Q: The target is a LuxR-like autoinducer-binding domain-containing transcription factor from Marivivens niveibacter.

Target sequence: MKSTLTTAKSLCTSGFALGLHVVYTAPSIMLQTYRTDWTAKYVEKGMVVSDPTVHWAFQNRGAARWSEMDLPDPQNVMPQAAEYGLAYGCVTSIQPKDVQSMGFFARDDREFTDDEIETLLACTQKMHDLTDPSKPLSIDIRSDLKSLSVMLTTP

Starting minibinder sequence: SLLERYRRLAASPKSDEDALFLFGLFLALGSEKGGVLFLYPPAGAEPEIFDDYSEEDKEKVRLAREIIRKFKERRRQ

Structure prediction before any mutation:
Amino acid sequence: MKSTLTTAKSLCTSGFALGLHVVYTAPSIMLQTYRTDWTAKYVEKGMVVSDPTVHWAFQNRGAARWSEMDLPDPQNVMPQAAEYGLAYGCVTSIQPKDVQSMGFFARDDREFTDDEIETLLACTQKMHDLTDPSKPLSIDIRSDLKSLSVMLTTP
Amino acid sequence: SLLERYRRLAASPKSDEDALFLFGLFLALGSEKGGVLFLYPPAGAEPEIFDDYSEEDKEKVRLAREIIRKFKERRRQ
């Protein structure tokens, strides 16, 4: 678990979020490392309803750069995110055995390469596999879950 | 308040837009809890994970689960 999250954190200079084991539209587990002033604005303005990355994740499987989603952005979520350093990103969505997980990955400097996107998709899959709520957890994974907030918020 | 937003949605969840709003409320609760939020933790971990949740946060989780149950029942019909 820690190595997977460290890899995602190293690629995502502006942070990332994972929605794992989605039940209807709500993740069973949500992880996020975005700067708090951005998340506060995002929530305050209700941006989730129009956010093209969220719509892409529910409508599609695989991965796409945020610049390649070809979806409407009626609240201008993407330009506002860019003002907070979320200038480039990709979205992942997987559905192994009909259970969906998704990822939202951001950086401030350049587009993700194809290899980096494959890595982030693999990170999404690995976290999905390690956190299956229908299975007993190993002691190592249980310990990691307890320390996630510290691990994710460490600069 | 975030709790009132959960209560309002739980009272009358009707559309796919309402369901996306649940995702946003879940993100908001996660931001309040330091970037990690559990709705359905892995089996055997629930007591340890929710030990740190306030009574208000546990109520938000309960309401979120109720909203999901209502949407799943609506789909079966």

A: All structures and binding effects here are computed predictions, not measurements.

Q: In the binder, loop residue Pro42 rests against target Ile29, Thr131, Leu137 and Leu145, Ala43 hydrogen-bonds to target Pro133, and Arg75 touches target Tyr24. Will asparagine, leucine and asparagine in their respective places let it engage the target more strongly?

A: No, far less strongly, by prediction, so the starting design remains the baseline. No reliable bound arrangement emerges. Polar asparagine may suit proline's greasy patch poorly, but any of the mutations could be responsible.

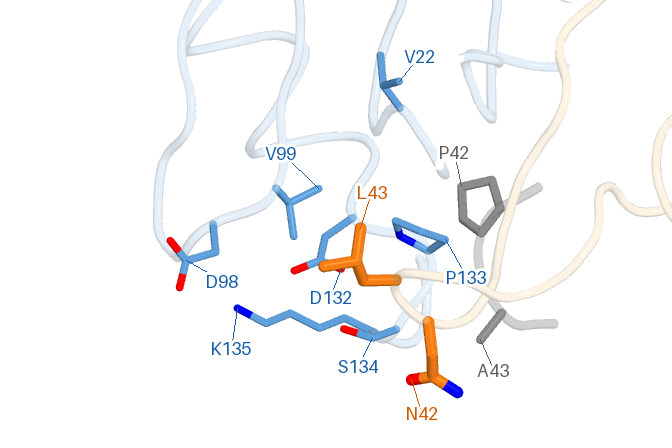
Asn42 and Leu43 overlaid on the earlier pose near target Asp132 and Pro133, with old side chains gray, new ones orange and target residues blue. Here and below, any dashes link polar atoms that lie close in one sampled model; the text follows the consensus of the predictions, so the two can differ.

Q: Gly30, in the binder's second helix, only grazes target Gln32. Assume alanine replaces it. Is binding predicted to drop?

A: No, it's predicted to rise, and this becomes the baseline. Ala30 meets target Met30, and binder Arg5 gains a hydrogen bond to target Val43, though binder Ser31 loses one to target Thr39. The methyl group probably fills a small gap and steadies the helix.

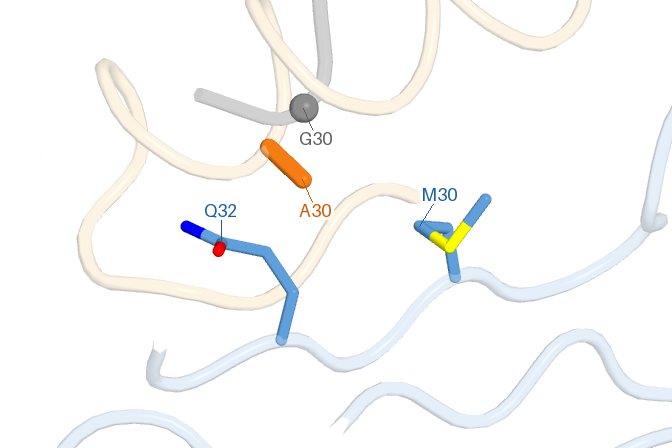
Alanine in place of Gly30, beside target Met30 and Gln32.

Q: Evaluate isoleucine in place of both Leu29 and Leu37, with tyrosine in place of Pro42: better, worse or equivalent? Leu29 has no lasting contact, Leu37 pairs with target Met30's backbone, and Pro42 occupies the patch around target Leu137.

A: A much worse binder, as modelled. Ile29 stays uninvolved and Ile37 keeps the pairing, but Tyr42 leaves the patch for target Val23. Its ring may be too large for proline's spot, though that mutation isn't isolated.

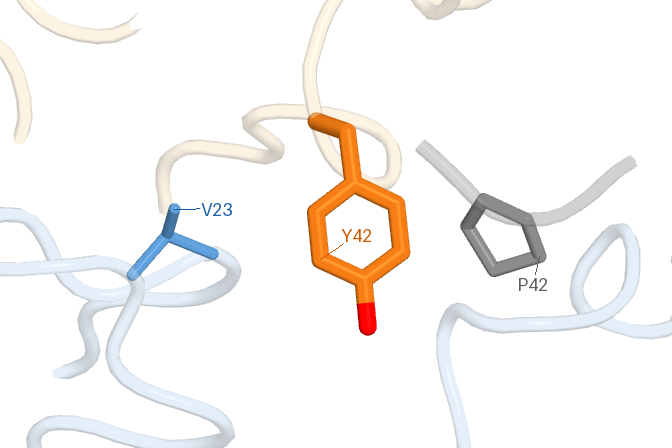
Tyrosine in place of Pro42 near target Val23, with the old binder overlaid on the new pose.

Q: What is the expected outcome of leucine in place of Phe21, lysine in place of Ala45 and valine in place of Ile68? The old residues touch target Gly46, brush target Leu137 and touch target Ala26, respectively.

A: Probably diminished binding. Leu21 shifts to target Val49, Val68 shifts to target Val23, and Lys45 finds no steady partner. Smaller side chains may cover less surface, but the contacts single out no cause.

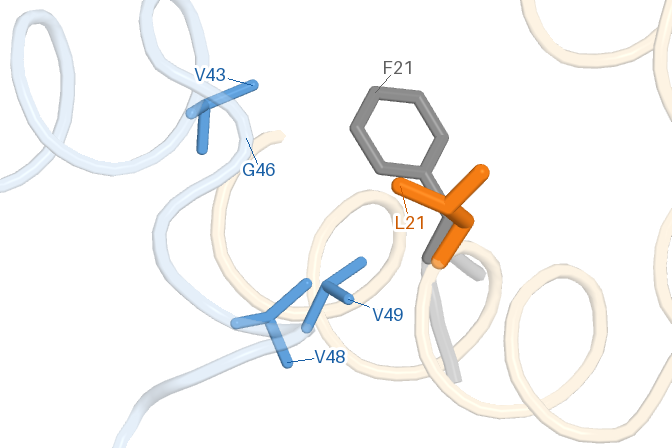
Leucine in place of Phe21, near target Gly46 and Val49.

Q: Phe26, in the second helix, leans on target Pro27. Say what tyrosine in its place does to the interaction.

A: It is predicted to loosen it. Tyr26 still reaches target Pro27 and adds target Ala26, but its hydroxyl makes no evident hydrogen bond, which may be costly on a nonpolar surface.

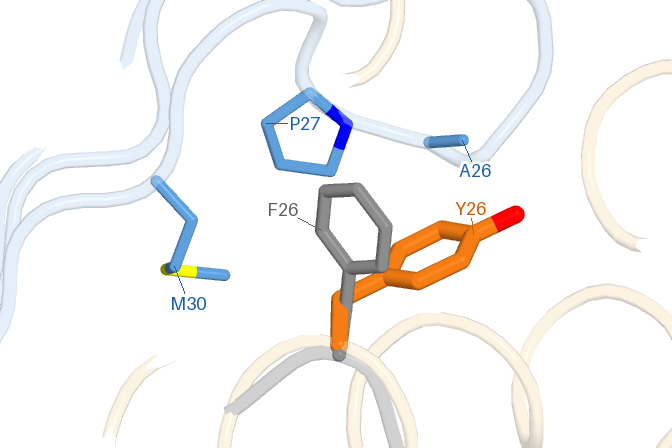
Tyrosine in place of Phe26, beside target Ala26, Pro27 and Met30.

Q: Binder Tyr40 lies against target Val23 and Ser28, pairing with the latter's backbone. Tell me plainly whether methionine in its place helps or harms binding.

A: It harms predicted binding. Met40 keeps the same partners, so the contacts don't explain it. Perhaps a rigid ring covers this surface better than a flexible chain.

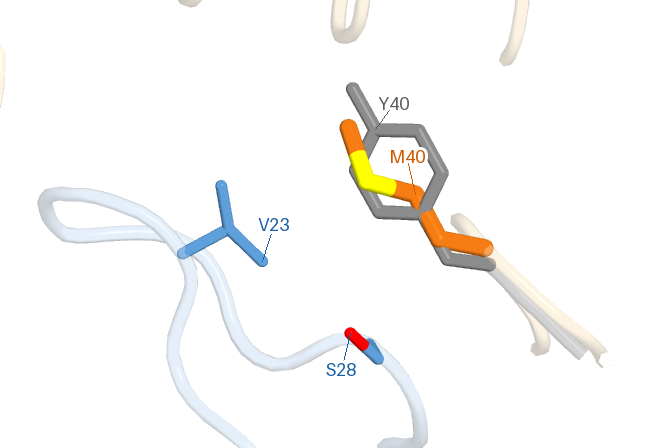
Methionine in place of Tyr40, beside target Val23 and Ser28.

Q: Ala43 bonds to target Pro133's backbone, while Phe71 and Arg75, in the fourth helix, flank target Tyr24. Will lysine, glutamine and methionine in their respective places strengthen engagement?

A: No, the prediction is weaker engagement. Gln71 and Met75 both still touch target Tyr24, and Gln71 hydrogen-bonds to it, but Lys43 loses the backbone bond. That loss may contribute.

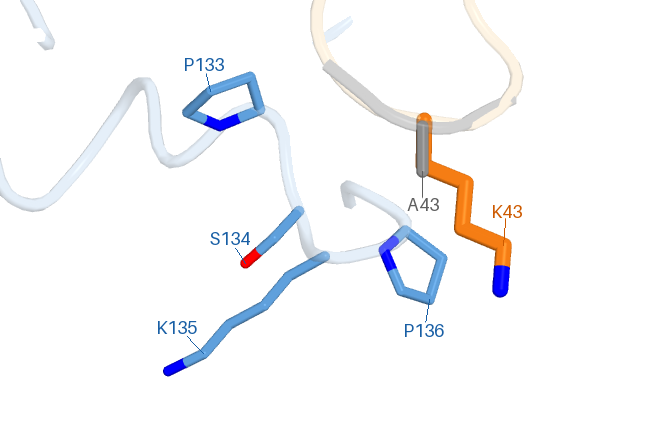
Lysine in place of Ala43, near target Pro133 through Pro136.

Q: Assume glutamate in place of Ser31, which ends up just short of firm contact with target Gln32, Thr36 and Thr39. Is binding predicted to drop?

A: Yes, predicted to drop, although Glu31 gains a hydrogen bond to target Thr36. Drawing a charged group out of water may cost more than the bond repays.

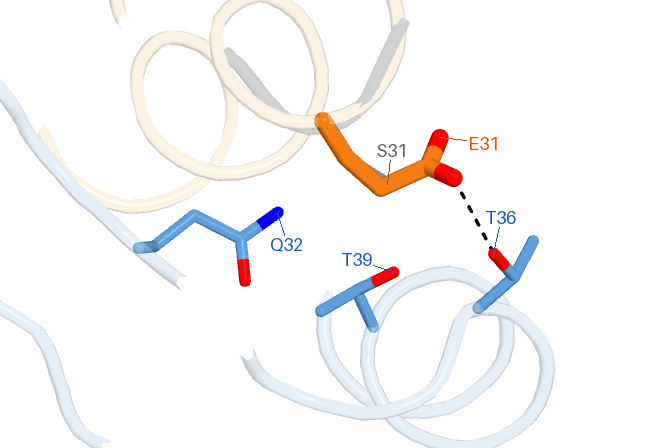
Glutamate in place of Ser31, near target Gln32, Thr36 and Thr39.

Q: Evaluate valine in place of Asp16, isoleucine in place of Ala28 and glutamine in place of Leu39. Asp16 hydrogen-bonds to target Tyr24, Ala28 touches target Val43, and Leu39 pairs with and rests on target Ser28.

A: A far worse binder by prediction, with no trustworthy pose. Valine cannot make aspartate's side-chain bonds, isoleucine may crowd the helix, and glutamine replaces a nonpolar contact. Their effects can't be separated.

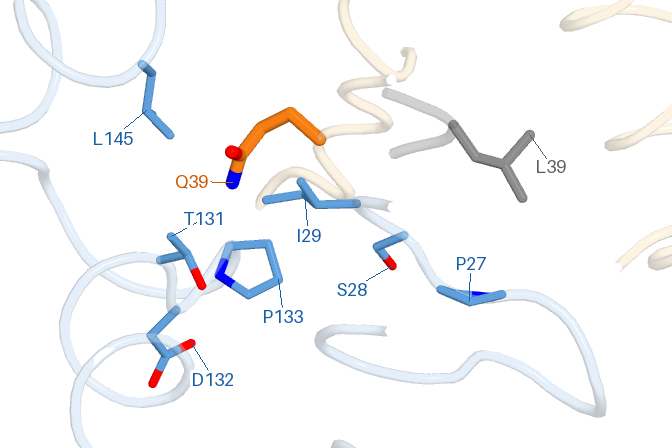
Glutamine in place of Leu39, overlaid on the earlier pose near target Ser28 and Ile29.

Q: What is the expected outcome of lysine in place of Ala30, histidine in place of Lys33 and tyrosine in place of Leu39? Ala30 touches target Met30, Lys33 grazes target Ser149, and Leu39 adjoins target Ser28.

A: Probably much diminished binding, again without a dependable pose. A long, charged lysine seems ill suited to alanine's niche, though tyrosine could also disturb the strand pairing.

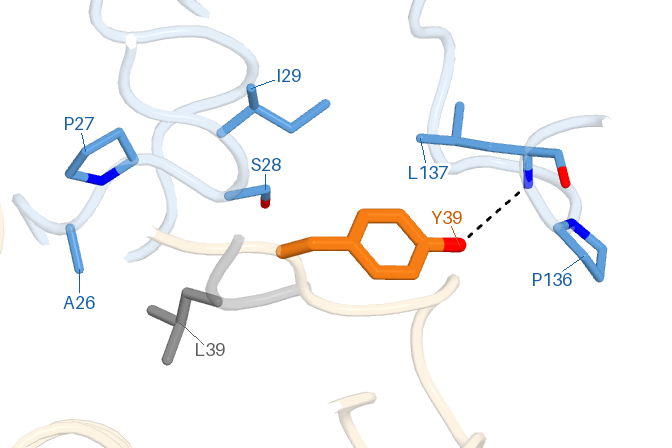
Tyrosine in place of Leu39, near target Pro27, Ser28 and Ile29.

Q: Arg5 bonds to target Val43 and forms a salt bridge with target Glu44, Glu17 touches target Val49, and Gly34's backbone bonds to target Ser149. Say what tryptophan, alanine and leucine in their respective places do.

A: They loosen the modelled interaction greatly. Trp5 holds no steady contact, while Ala17 and Leu34 only skim the target. Losing the polar links is a plausible cause, and the loop may need glycine's flexibility.

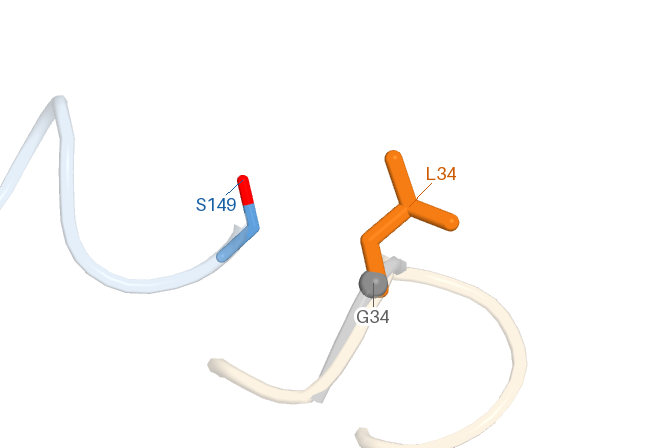
Leucine in place of Gly34, near target Ser149.

Q: Gly44, in a binder loop, has no steady target contact. Does glutamate in its place help or harm?

A: It harms predicted binding. Glu44 has no partner either, so direct contacts offer no explanation. Glycine may permit a bend that glutamate resists.

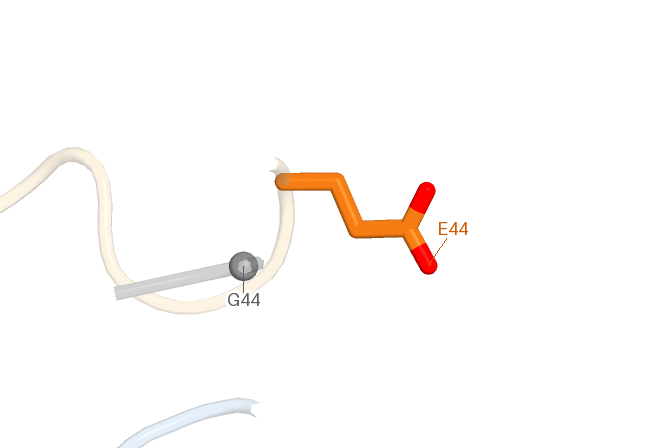
Glutamate in place of Gly44, with the old binder overlaid on the new pose and no target residue close enough to draw.

Q: Phe26 touches target Pro27, Phe50 has no lasting contact, and Phe71 touches target Tyr24. Will leucine, tyrosine and methionine in their respective places strengthen engagement?

A: Yes, much stronger engagement is predicted, making this the baseline. Leu26 settles on target Ala26 and Met30, Tyr50 stays clear, and Met71 retains target Tyr24. Binder Leu27 also reaches target Met30, and Ser31 bonds to target Gln32. Compact leucine may seat the helix better, but the credit belongs to the set.

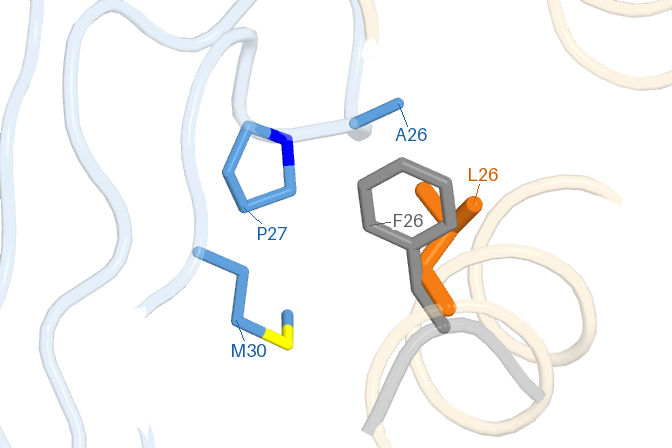
Leucine in place of Phe26, beside target Ala26, Pro27 and Met30.

Q: Assume tyrosine in place of Leu26, arginine in place of Leu27 and alanine in place of Ser31. Besides those contacts, Leu27 touches target Gln32, Thr39 and Tyr42. Is binding predicted to drop?

A: Yes, sharply. Tyr26 trades target Met30 for Pro27, and Ala31 loses the hydrogen bond. Arg27 bonds to target Tyr42 but leaves target Gln32 and Thr39. Partly burying its charge may add to the cost.

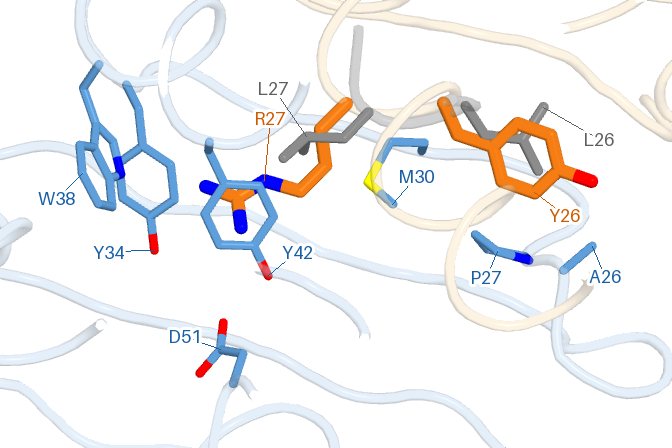
Arg27 and Tyr26 replacing leucines, near target Pro27, Met30, Tyr34 and Tyr42.

Q: Evaluate phenylalanine in place of Leu25, a second-helix residue that scarcely reaches target Val43.

A: A worse binder, as computed. Phe25 does contact target Val43, but binder Leu26 loses target Met30. The larger ring may nudge the helix out of position.

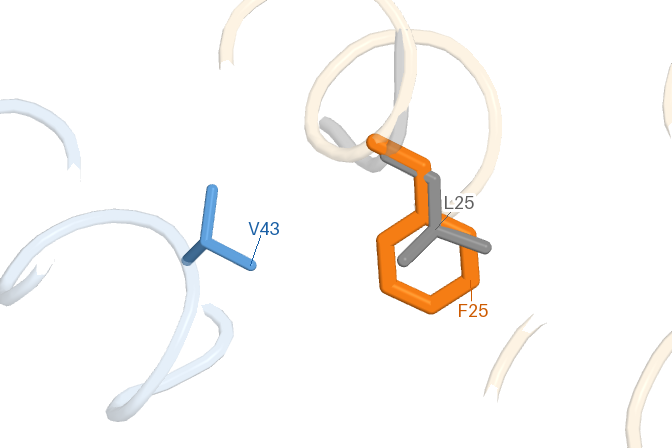
Phenylalanine in place of Leu25, beside target Val43.

Q: What is the expected outcome of tyrosine alone in place of Leu26, which sits on target Ala26 and Met30?

A: Probably much diminished binding. Tyr26 again trades target Met30 for Pro27, and binder Ala43 loses its backbone bond. This isolates a preference for leucine over tyrosine, plausibly because it is smaller and wholly nonpolar.

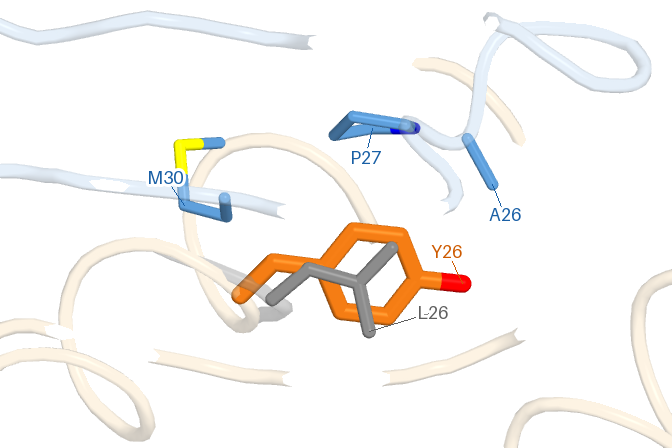
Tyrosine in place of Leu26, near target Ala26, Pro27 and Met30.

Q: Say what asparagine in place of Leu37, leucine in place of Ile49 and valine in place of Ile68 do. Leu37 pairs with target Met30's backbone, Ile49 brushes target Leu145, and Ile68 touches target Ala26.

A: They tighten the predicted interaction and enter the baseline. Asn37 keeps the pairing, Leu49 lies against target Leu145 and Lys146, and binder Phe38 gains target Leu148. Val68 recedes, Leu26 leaves target Met30, and Ser31 and Ala43 lose their hydrogen bonds. A closer fit along the target's Leu145 helix may outweigh those losses, though no mutation is isolated.

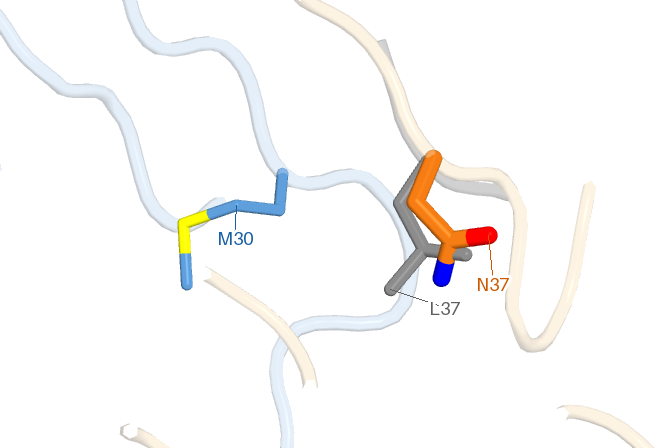
Asparagine in place of Leu37, beside target Met30.

Q: Do valine in place of Glu17, glutamine in place of Ala19 and arginine in place of Leu22 help or harm? Glu17 touches target Val49, Ala19 nestles against and bonds to target Thr25, and Leu22 grazes target Ala26.

A: They harm predicted binding badly. Val17 keeps its contact and Arg22 bonds to target Tyr24's backbone, but Gln19 loses its hold on target Thr25. Binder Pro42 and Leu49 also leave target Leu145. Larger side chains may lever the binder away.

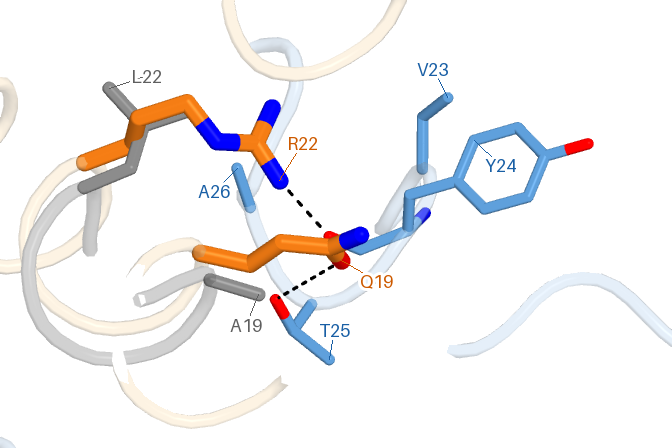
Gln19 and Arg22 replacing alanine and leucine, near target Val23 through Ala26.

Q: Leu27 touches target Met30, Gln32, Thr39 and Tyr42, Glu48 forms a salt bridge with target Arg142, and Leu49 rests on target Leu145 and Lys146. Will methionine, aspartate and glutamate in their respective places strengthen engagement?

A: No, it is predicted to weaken. Met27 loses target Met30, Asp48 makes no bridge, and Glu49 barely reaches the target. Aspartate is probably too short, and glutamate a poor substitute for nonpolar packing, but their shares are unknown.

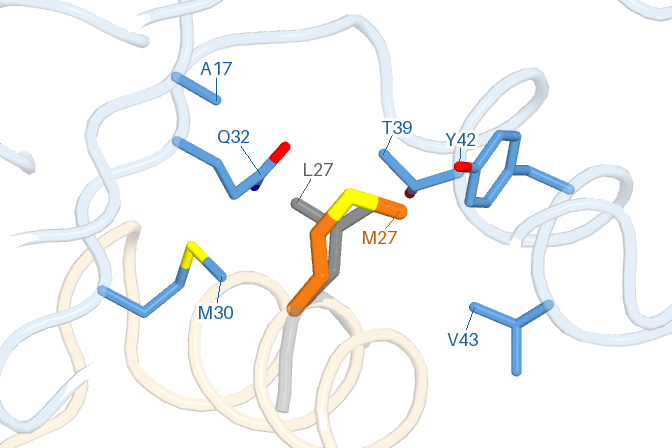
Methionine in place of Leu27, near target Met30, Gln32, Thr39 and Tyr42.

Q: Which design is best overall?

A: The baseline carrying Leu26, Ala30, Asn37, Leu49, Tyr50, Val68 and Met71. It has a confidently modelled interface and far better predicted binding than the start.

Its sequence: SLLERYRRLAASPKSDEDALFLFGLLLALASEKGGVNFLYPPAGAEPELYDDYSEEDKEKVRLAREIVRKMKERRRQ

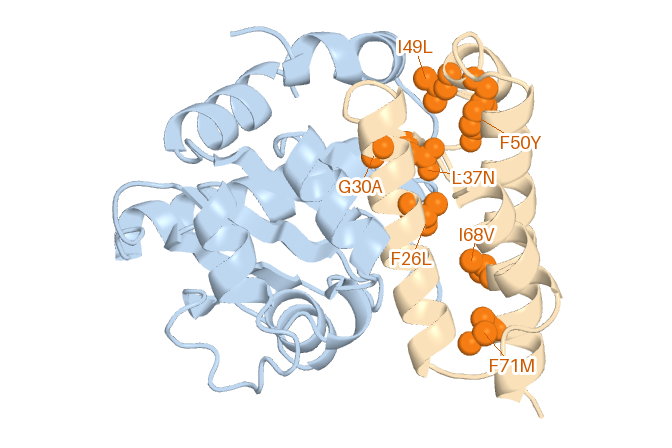
The final complex, with the target pale blue, the binder pale orange and side chains that differ from the start as orange spheres.

Q: What does this target want from a binder?

A: The predictions favor a closely seated, largely nonpolar helix. Binder Phe23, never mutated, lies among target Pro27, Met30, Val48, Phe58, Met102 and Phe104. Around it, they favor alanine over glycine at 30 and leucine over tyrosine at 26. Small Ala19 and Ala28 and nonpolar Leu27 also appear useful, though they change only in groups.

Binder residues 35 to 40 pair with the backbone of the target strand from Ser28 to Gln32, with tyrosine favored over methionine at 40. Binder Val36, Phe38, Pro42 and Leu49 cover the nonpolar surface around target Leu145 and Leu148. Binder Arg5 and Glu48 supply polar links to target Val43 and Arg142.

The predictions disfavor tyrosine at 26, phenylalanine at 25 and glutamate at 31 or 44. Less certainly, they argue against replacing Gly34, Leu39 or Pro42, or shortening Glu48. An added contact or hydrogen bond is no guarantee of better predicted binding.